Interviewer: What surface does this minibinder cover on CcmA, the cell shape determination protein from Bacteria division WOR-3?

The target sequence is: MNKDDKIDSVIGKSTTIHGDVKVNGSIKVDGKVEGNVTSKESALIGKESTVKGNISCRSAVVGGKVQGNINAQDVIEFQSGAEMYGDVVCKGLIVEKGVFFEGNCRMSQETKESNK

The starting binder is: GKDAAIYFNPDGGGELNFSMNLEFLKRLVKKMKLTEEQKKAFKIDENSAEINITKILKDKDFLKQYKKAAKEVEKEIKAEQ

The two are predicted to dock like this:
């Protein structure tokens, strides 16, 4: 994660955000967010974090709890201990042992139609 | 909840995590004999897939077929690499 050099924002463990978060690069969430998270790159949800809202990103790595939907352009990975309550859209899904997932998954060869 | 388990890890029993994508799922469904109700929860089309993960995780027959089919698809993909 730190090697991506594109992490623009970190929401620390003691932080609770009530509202939407939008970043151009990658974001690491280690705290709590009540609202939507939008990243143009990676969204990394730490093991002790909670997001109540929707996540939009290129790729996601989820170690914590998400209550809402995740829309990723590429791959979503759920690490052991993660809890997912909602639907996901992606091109690929990686799930480790010990993940709770309650919802639907939709996959397509192309991301959302934002074409010209 | 803690009563759900590892269900996108087709092996559940010690194999490494899988990357699941549309091509994998399209091959997978061809090796399964799904009921109409199961097809509603596991819809695989040419350009998309819609999966009711909650429902398939509770369907023991589906999971049994899935595990067998996934091993076959994995072999096919490895042979093409």
């Amino acid at each position: 994660m730190n090697k991506d050099d594109k992490i623009d924002s970190v929401i620390g463990k003691s932080t609770t955000i009530h509202g939407d978060v939008k970043v151009n690069g990658s974001i690491k969430v280690d705290g709590k967010v009540e609202g939507n998270v939008t990243s143009k790159e990676s969204a990394l949800i730490g093991k002790e974090s909670t997001v109540k809202g929707n996540i939009s990103c290129r790729s996601a790595v989820v170690g914590g709890k998400v209550q809402g939907n995740i829309n990723a352009q590429d791959v979503i990975e759920f690490q052991s201990g993660a809890e997912m309550y909602g639907d996901v859209v992606c091109k690929g899904l990686i799930v480790e042992k010990g993940v709770f997932f309650e919802g639907n998954c939709r996959m397509s060869q192309e991301t959302k139609e934002s074409n010209k | 909840g803690k009563d759900a388990a590892i269900y996108f890890n087709p092996d559940g029993g010690g194999e490494l995590n899988f990357s699941m994508n549309l091509e994998f799922l399209k091959r997978l469904v061809k090796k399964m004999k799904l009921t109409e109700e199961q097809k509603k929860a596991f819809k695989i089309d040419e350009n998309s897939a819609e999966i009711n993960i909650t429902k398939i995780l509770k369907d023991k027959d589906f999971l049994k077929q899935y595990k067998k089919a996934a091993k076959e698809v994995e072999k096919e993909i490895k042979a093409e690499q």

Designer: It covers two stretches of strand, pairing with the backbone at target Leu93, Cys105 and Met107, while a binder helix rests against target Phe101. All structures and outcomes here are computed predictions, untested by experiment.

Interviewer: Each variant carries substitutions in the binder and is compared with the baseline, the best design so far. After isoleucine 53 to methionine, does binding go down?

Designer: No, predicted binding goes up, making this the baseline. Met53 keeps isoleucine's contacts with target Phe101 and Cys105 and adds Leu93 as the pose shifts. The longer, flexible side chain probably fits this hydrophobic patch better.

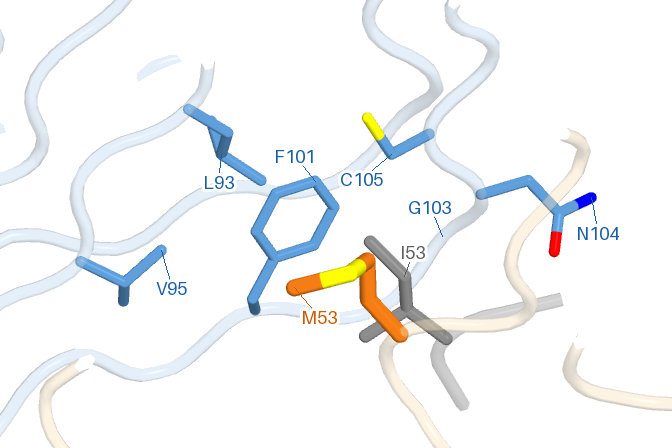
Isoleucine 53 to methionine, with the old side chain gray, the new one orange, and target residues including Leu93, Phe101 and Cys105 blue. These views use one predicted model apiece and draw its polar contacts as dashes; the text counts only contacts that most of the models share.

Interviewer: Does alanine 4 to leucine with leucine 22 to serine enhance affinity?

Designer: No, predicted affinity is diminished. Binder Ala4 has no consistent contact, while Leu22 lies against target Gln109. Serine may be too small to replace it, but the variant cannot be placed reliably.

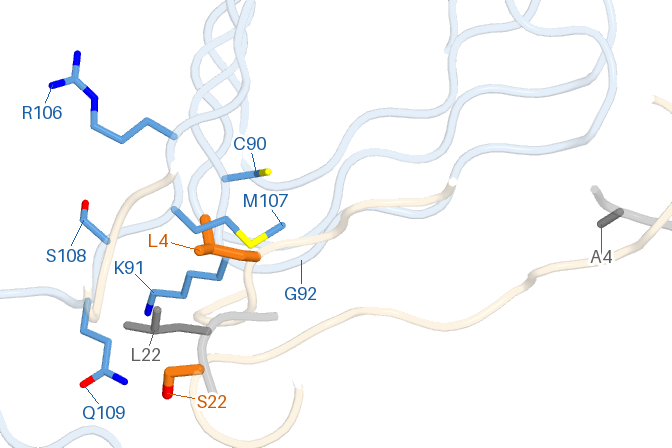
Alanine 4 to leucine and leucine 22 to serine, overlaid on the baseline pose, with target Lys91, Met107 and Gln109.

Interviewer: Give me a call on serine 48 to aspartate with isoleucine 51 to phenylalanine: keep, cut or indifferent?

Designer: Cut; modelled binding worsens. In the baseline, Ser48 touches target Ser108 and Ile51 pairs with target Cys105. Added charge or bulk might disturb this strand, though the new pose is uncertain.

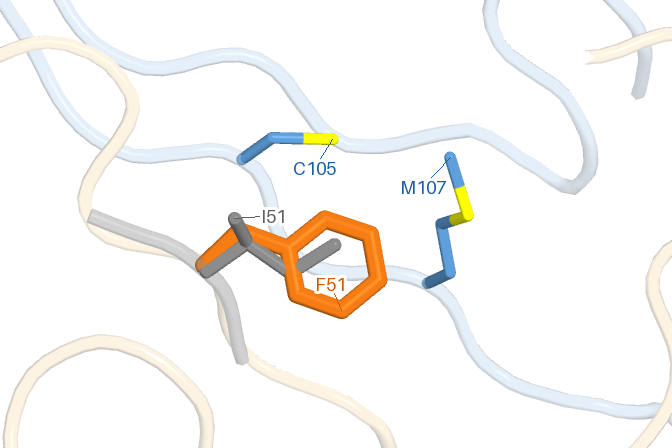
Isoleucine 51 to phenylalanine, beside target Cys105 and Met107.

Interviewer: Would leucine 16 to isoleucine with asparagine 52 to phenylalanine be worth keeping?

Designer: No, predicted binding declines steeply, with no dependable pose. The original residues only graze the target, Leu16 at Val95 and Asn52 at Gly103 and Asn104, so contacts don't explain the loss.

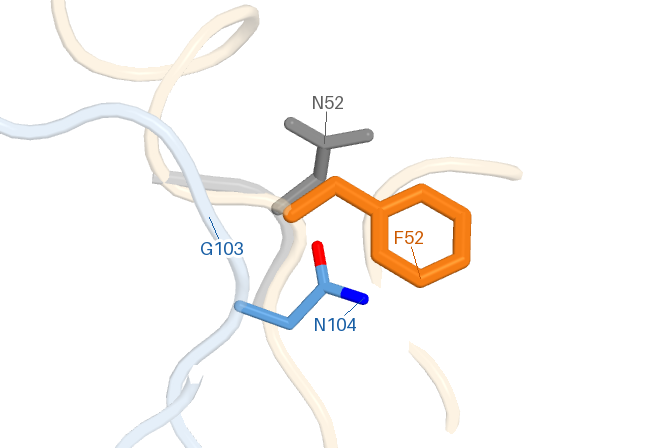
Asparagine 52 to phenylalanine, beside target Gly103 and Asn104.

Interviewer: Does methionine 20 to leucine gain or lose affinity?

Designer: It loses predicted affinity. Leucine still touches target Leu93 and Met107, but the backbone hydrogen bond to Leu93 disappears. That lost pairing may be the cost in this background.

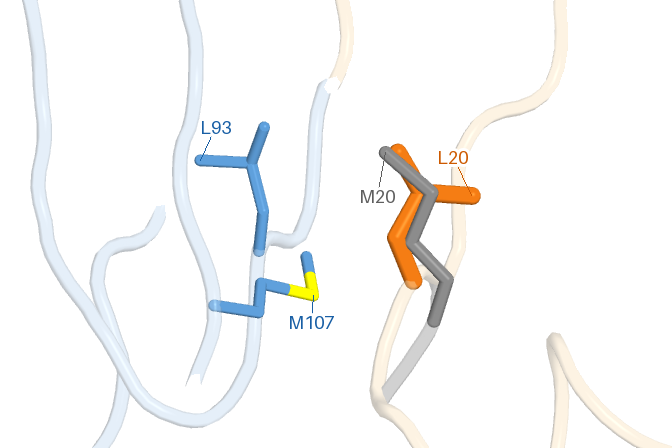
Methionine 20 to leucine, beside target Leu93 and Met107.

Interviewer: After asparagine 17 to glutamate, phenylalanine 18 to methionine and asparagine 21 to serine, does binding drop?

Designer: No, computed binding rises, and all three join the baseline. Glu17 gains a backbone bond to target Val95 and meets Lys97, whose positive charge may suit it. Met18 keeps its bond to Val95 and adds packing, Ser21 stays peripheral, and binder Leu57 reaches target Phe101. No single substitution can take the credit.

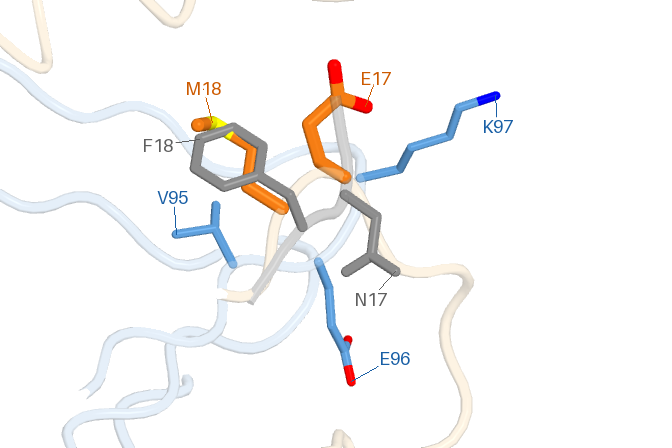
Phenylalanine 18 to methionine and asparagine 17 to glutamate, with target Val95, Glu96 and Lys97.

Interviewer: Is affinity enhanced by glutamate 15 to aspartate with threonine 54 to asparagine?

Designer: No, it is predicted to diminish. The shorter Asp15 keeps the backbone bond to target Lys97 but loses the salt bridge and packing. Asn54 trades threonine's hydrogen bonds to target Gly103 for a backbone bond to Phe101, which binder Leu57 no longer touches. Either substitution could be responsible.

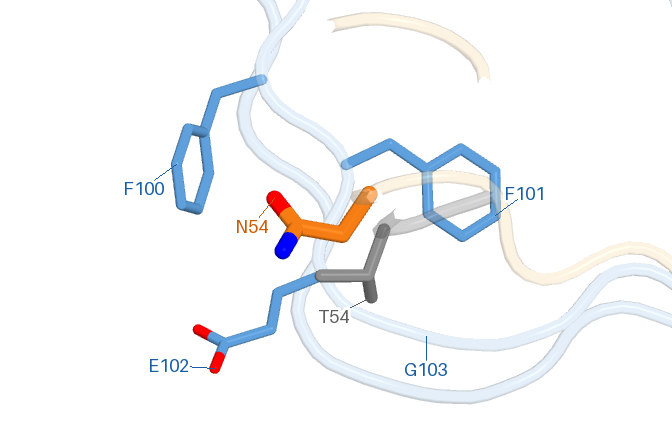
Threonine 54 to asparagine, beside target Phe101, Glu102 and Gly103.

Interviewer: Keep or cut glutamate 23 to lysine with leucine 25 to methionine?

Designer: Cut; expected binding worsens greatly. Position 23 loses a faint contact with target Gln109, and position 25 still skims target Met107. Such small differences leave the result unexplained.

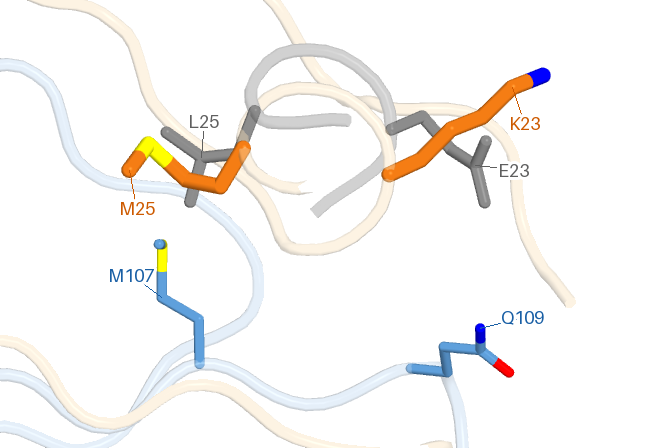
Glutamate 23 to lysine and leucine 25 to methionine, with target Met107 and Gln109.

Interviewer: Is leucine 22 to proline with methionine 53 to phenylalanine worth adopting?

Designer: No, predicted binding declines sharply, and the pose is unresolved. Baseline Leu22 brushes target Lys91 and Gln109, while Met53 sits among target Leu93, Phe101 and Cys105. Proline might distort its helix, or the rigid ring might crowd that patch.

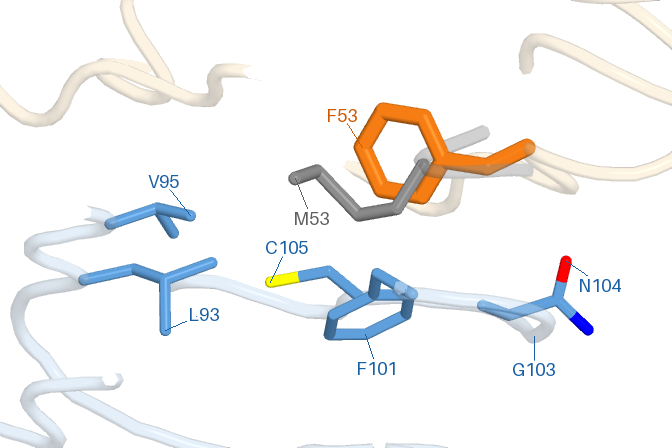
Methionine 53 to phenylalanine, among target Leu93, Phe101 and Cys105.

Interviewer: Does tyrosine 7 to phenylalanine with leucine 22 to methionine gain or lose affinity?

Designer: It loses affinity in the prediction. Phe7 newly engages target Leu93 and Ile94, and Met22 meets target Gln109 more fully than leucine does. These added contacts don't account for the decline.

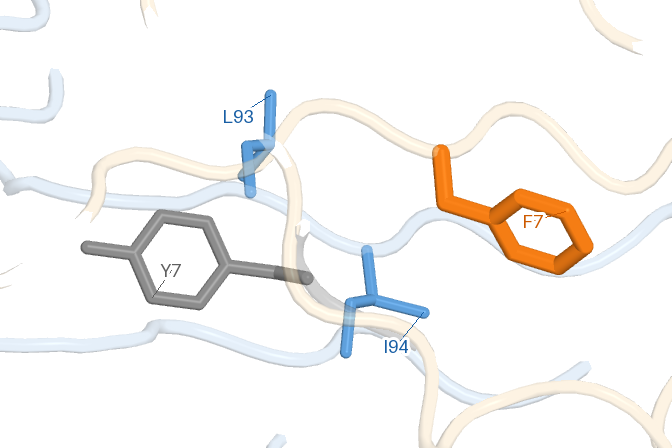
Tyrosine 7 to phenylalanine, with the old binder overlaid on the new pose, beside target Leu93 and Ile94.

Interviewer: With lysine 2 to leucine and serine 19 to tyrosine, does binding go down?

Designer: No, predicted binding goes up greatly, and both enter the baseline. Position 2 has no stable contact either way. Tyr19 rests against target Ile94, which serine only grazes. Covering that hydrophobic side chain plausibly helps, though the substitutions aren't separated.

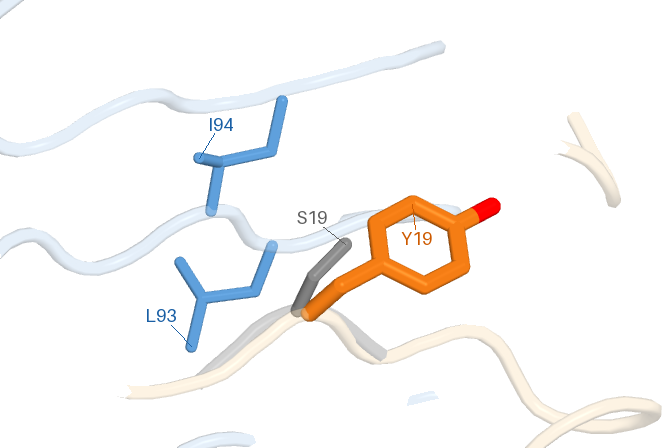
Serine 19 to tyrosine, beside target Leu93 and Ile94.

Interviewer: Does methionine 20 to asparagine enhance affinity?

Designer: No, computed affinity is greatly diminished. Asparagine loses the backbone bond to target Leu93 and most packing against Leu93 and Met107. The pose shifts, breaking the pairing at target Val95 and Lys97 too. A short polar side chain seems ill suited to this greasy spot.

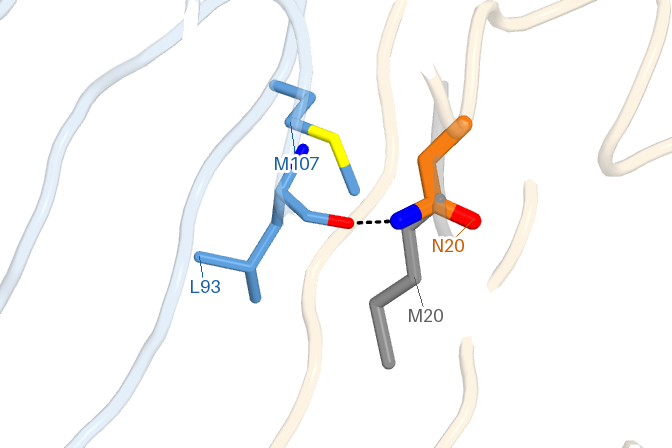
Methionine 20 to asparagine, beside target Leu93 and Met107.

Interviewer: What's your call on leucine 25 to lysine with glutamate 50 to glutamine?

Designer: Cut; predicted binding is far worse. Gln50 meets target Arg106 more closely, but Lys25 loses leucine's light touch on target Met107. The binder shifts, gaining a backbone bond at target Leu93 while losing bonds at Val95 and Lys97, which suggests a displaced strand.

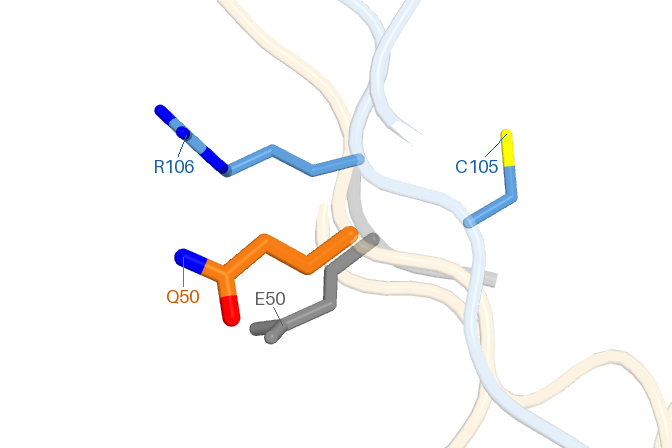
Glutamate 50 to glutamine, beside target Cys105 and Arg106.

Interviewer: Would leucine 16 to phenylalanine with glutamate 17 to glutamine be worth keeping?

Designer: No, modelled binding declines. Phe16 takes over binder Glu15's backbone bond to target Lys97, while Gln17 touches target Ile94 instead of pairing with Val95. The strand appears to slip out of alignment.

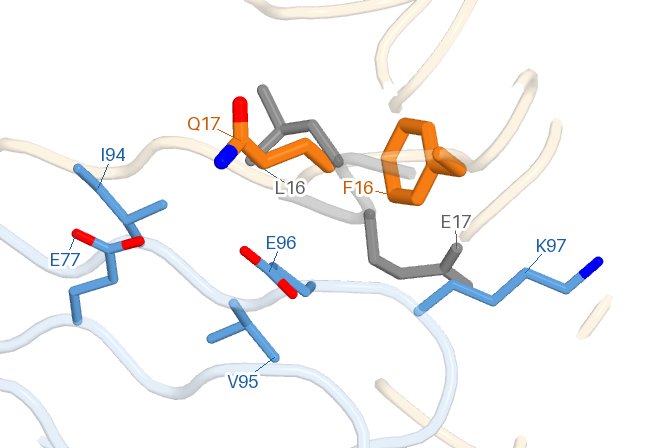
Glutamate 17 to glutamine and leucine 16 to phenylalanine, with target Ile94, Val95 and Lys97.

Interviewer: Does methionine 53 to glutamate gain or lose affinity?

Designer: It loses a great deal of predicted affinity, and no trustworthy pose emerges. Methionine nestles among target Leu93, Phe101 and Cys105, where burying a negative charge is probably costly.

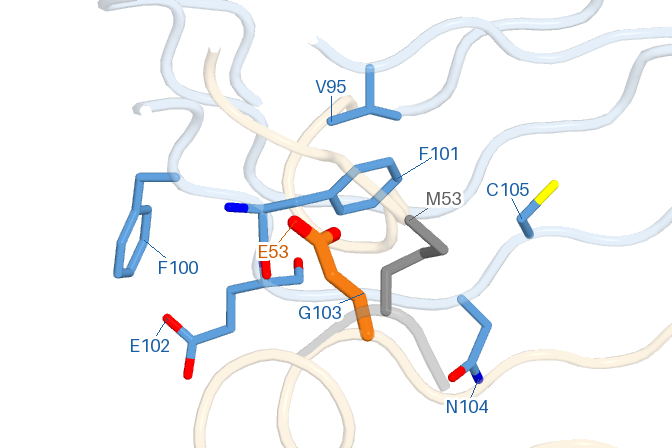
Methionine 53 to glutamate, overlaid on the baseline pose, with target Val95, Phe101 and Cys105.

Interviewer: After leucine 16 to phenylalanine, glutamate 23 to aspartate and glutamate 50 to arginine, does binding fall?

Designer: Yes, it is predicted to fall sharply. The original residues make only glancing contacts, near target Val95, Gln109 and Arg106 respectively. Without a reliable new pose, the cause is unclear.

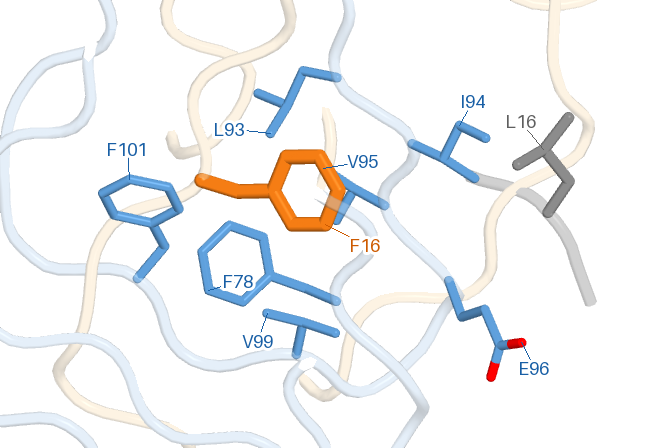
Leucine 16 to phenylalanine, overlaid on the baseline pose, with target Ile94, Val95 and Glu96.

Interviewer: Do leucine 16 to glutamate, leucine 25 to isoleucine and isoleucine 51 to leucine enhance affinity?

Designer: No, expected affinity is much diminished. Positions 25 and 51 keep their contacts, but Glu16 replaces binder Glu15 at target Lys97. Binder Glu17 loses its bond to target Val95 and approaches target Glu77 and Glu96, so misalignment and charge repulsion may both contribute.

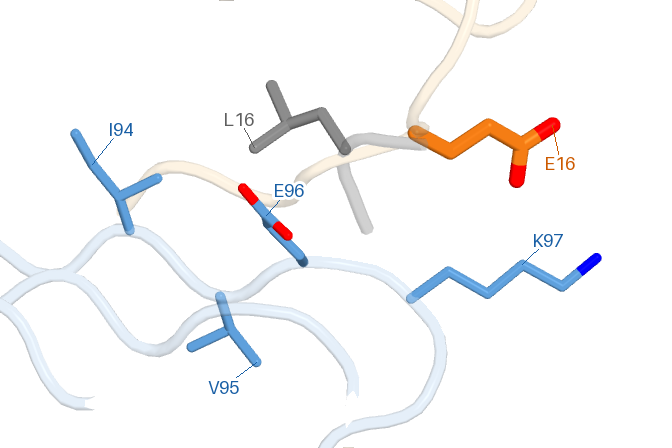
Leucine 16 to glutamate, beside target Val95, Glu96 and Lys97.

Interviewer: Keep, cut or indifferent on glutamate 17 to proline?

Designer: Cut; computed binding worsens greatly. Pro17 touches target Ile94, but its backbone bond to Val95 is gone, as is binder Glu15's to target Lys97. Proline has no amide hydrogen to donate, which likely disrupts the pairing.

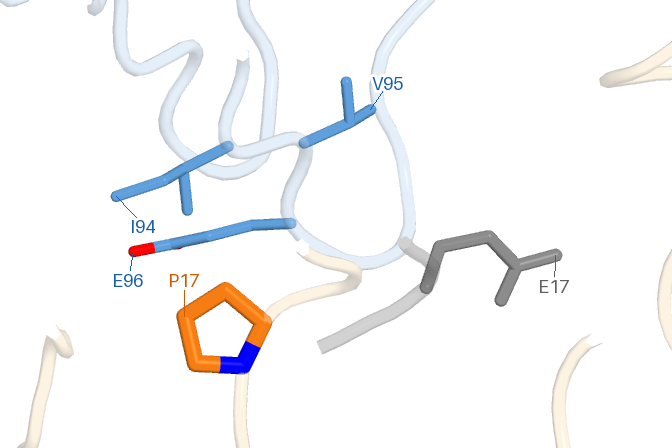
Glutamate 17 to proline, with the old binder overlaid on the new pose, beside target Ile94, Val95 and Glu96.

Interviewer: Is tyrosine 19 to phenylalanine with methionine 20 to leucine worth adopting?

Designer: Yes, predicted binding improves, and both are kept. Phe19 touches target Ile94 more lightly, while Leu20 and now binder Ile51 lie against target Met107. Unlike the earlier leucine variant, this one retains the backbone bond to target Leu93, so leucine's effect seems to depend on its neighbors.

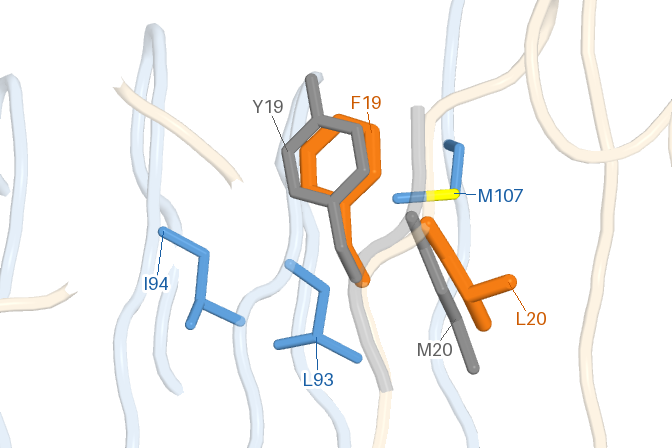
Methionine 20 to leucine and tyrosine 19 to phenylalanine, with target Leu93, Ile94 and Met107.

Interviewer: Which design is best overall?

Designer: That variant, which has a confidently modelled interface and far better predicted binding than the start. It carries Leu2, Glu17, Met18, Phe19, Leu20, Ser21 and Met53.

Its sequence is: GLDAAIYFNPDGGGELEMFLSLEFLKRLVKKMKLTEEQKKAFKIDENSAEINMTKILKDKDFLKQYKKAAKEVEKEIKAEQ

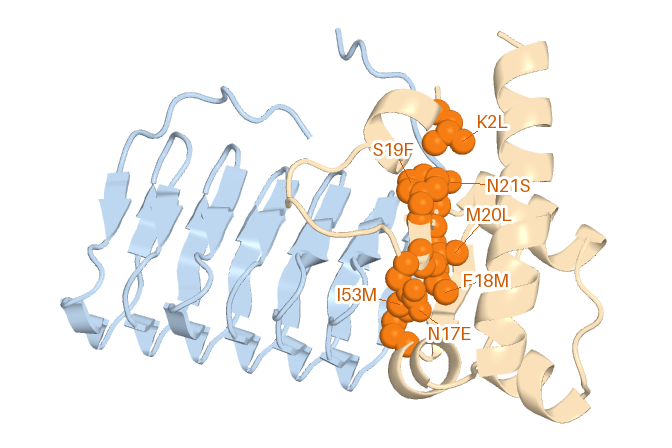
The final complex, with the target pale blue, the binder pale orange and side chains that differ from the start as orange spheres.

Interviewer: What does this target want from a binder?

Designer: The predictions favor backbone pairing along both stretches. Binder positions 15, 17, 18 and 20 bond to target Lys97, Val95 and Leu93, while positions 47, 49, 51, 53 and 54 bond to target Gln109, Met107, Cys105 and Gly103.

For side chains, they favor flexible, hydrophobic methionine at 53 against target Leu93, Phe101 and Cys105, and methionine or, in a suitable context, leucine at 20 against target Met107. Grouped substitutions suggest, less firmly, an aromatic ring at 19 near target Ile94, glutamates at 15 and 17 near target Lys97, and threonine at 54 by target Gly103.

They disfavor negative charge at 53, a short polar residue at 20 and proline at 17. Every variant altering binder Leu16, Leu22 or Leu25 also fares worse, though always alongside other substitutions. Extra contacts don't appear to make up for a misaligned strand.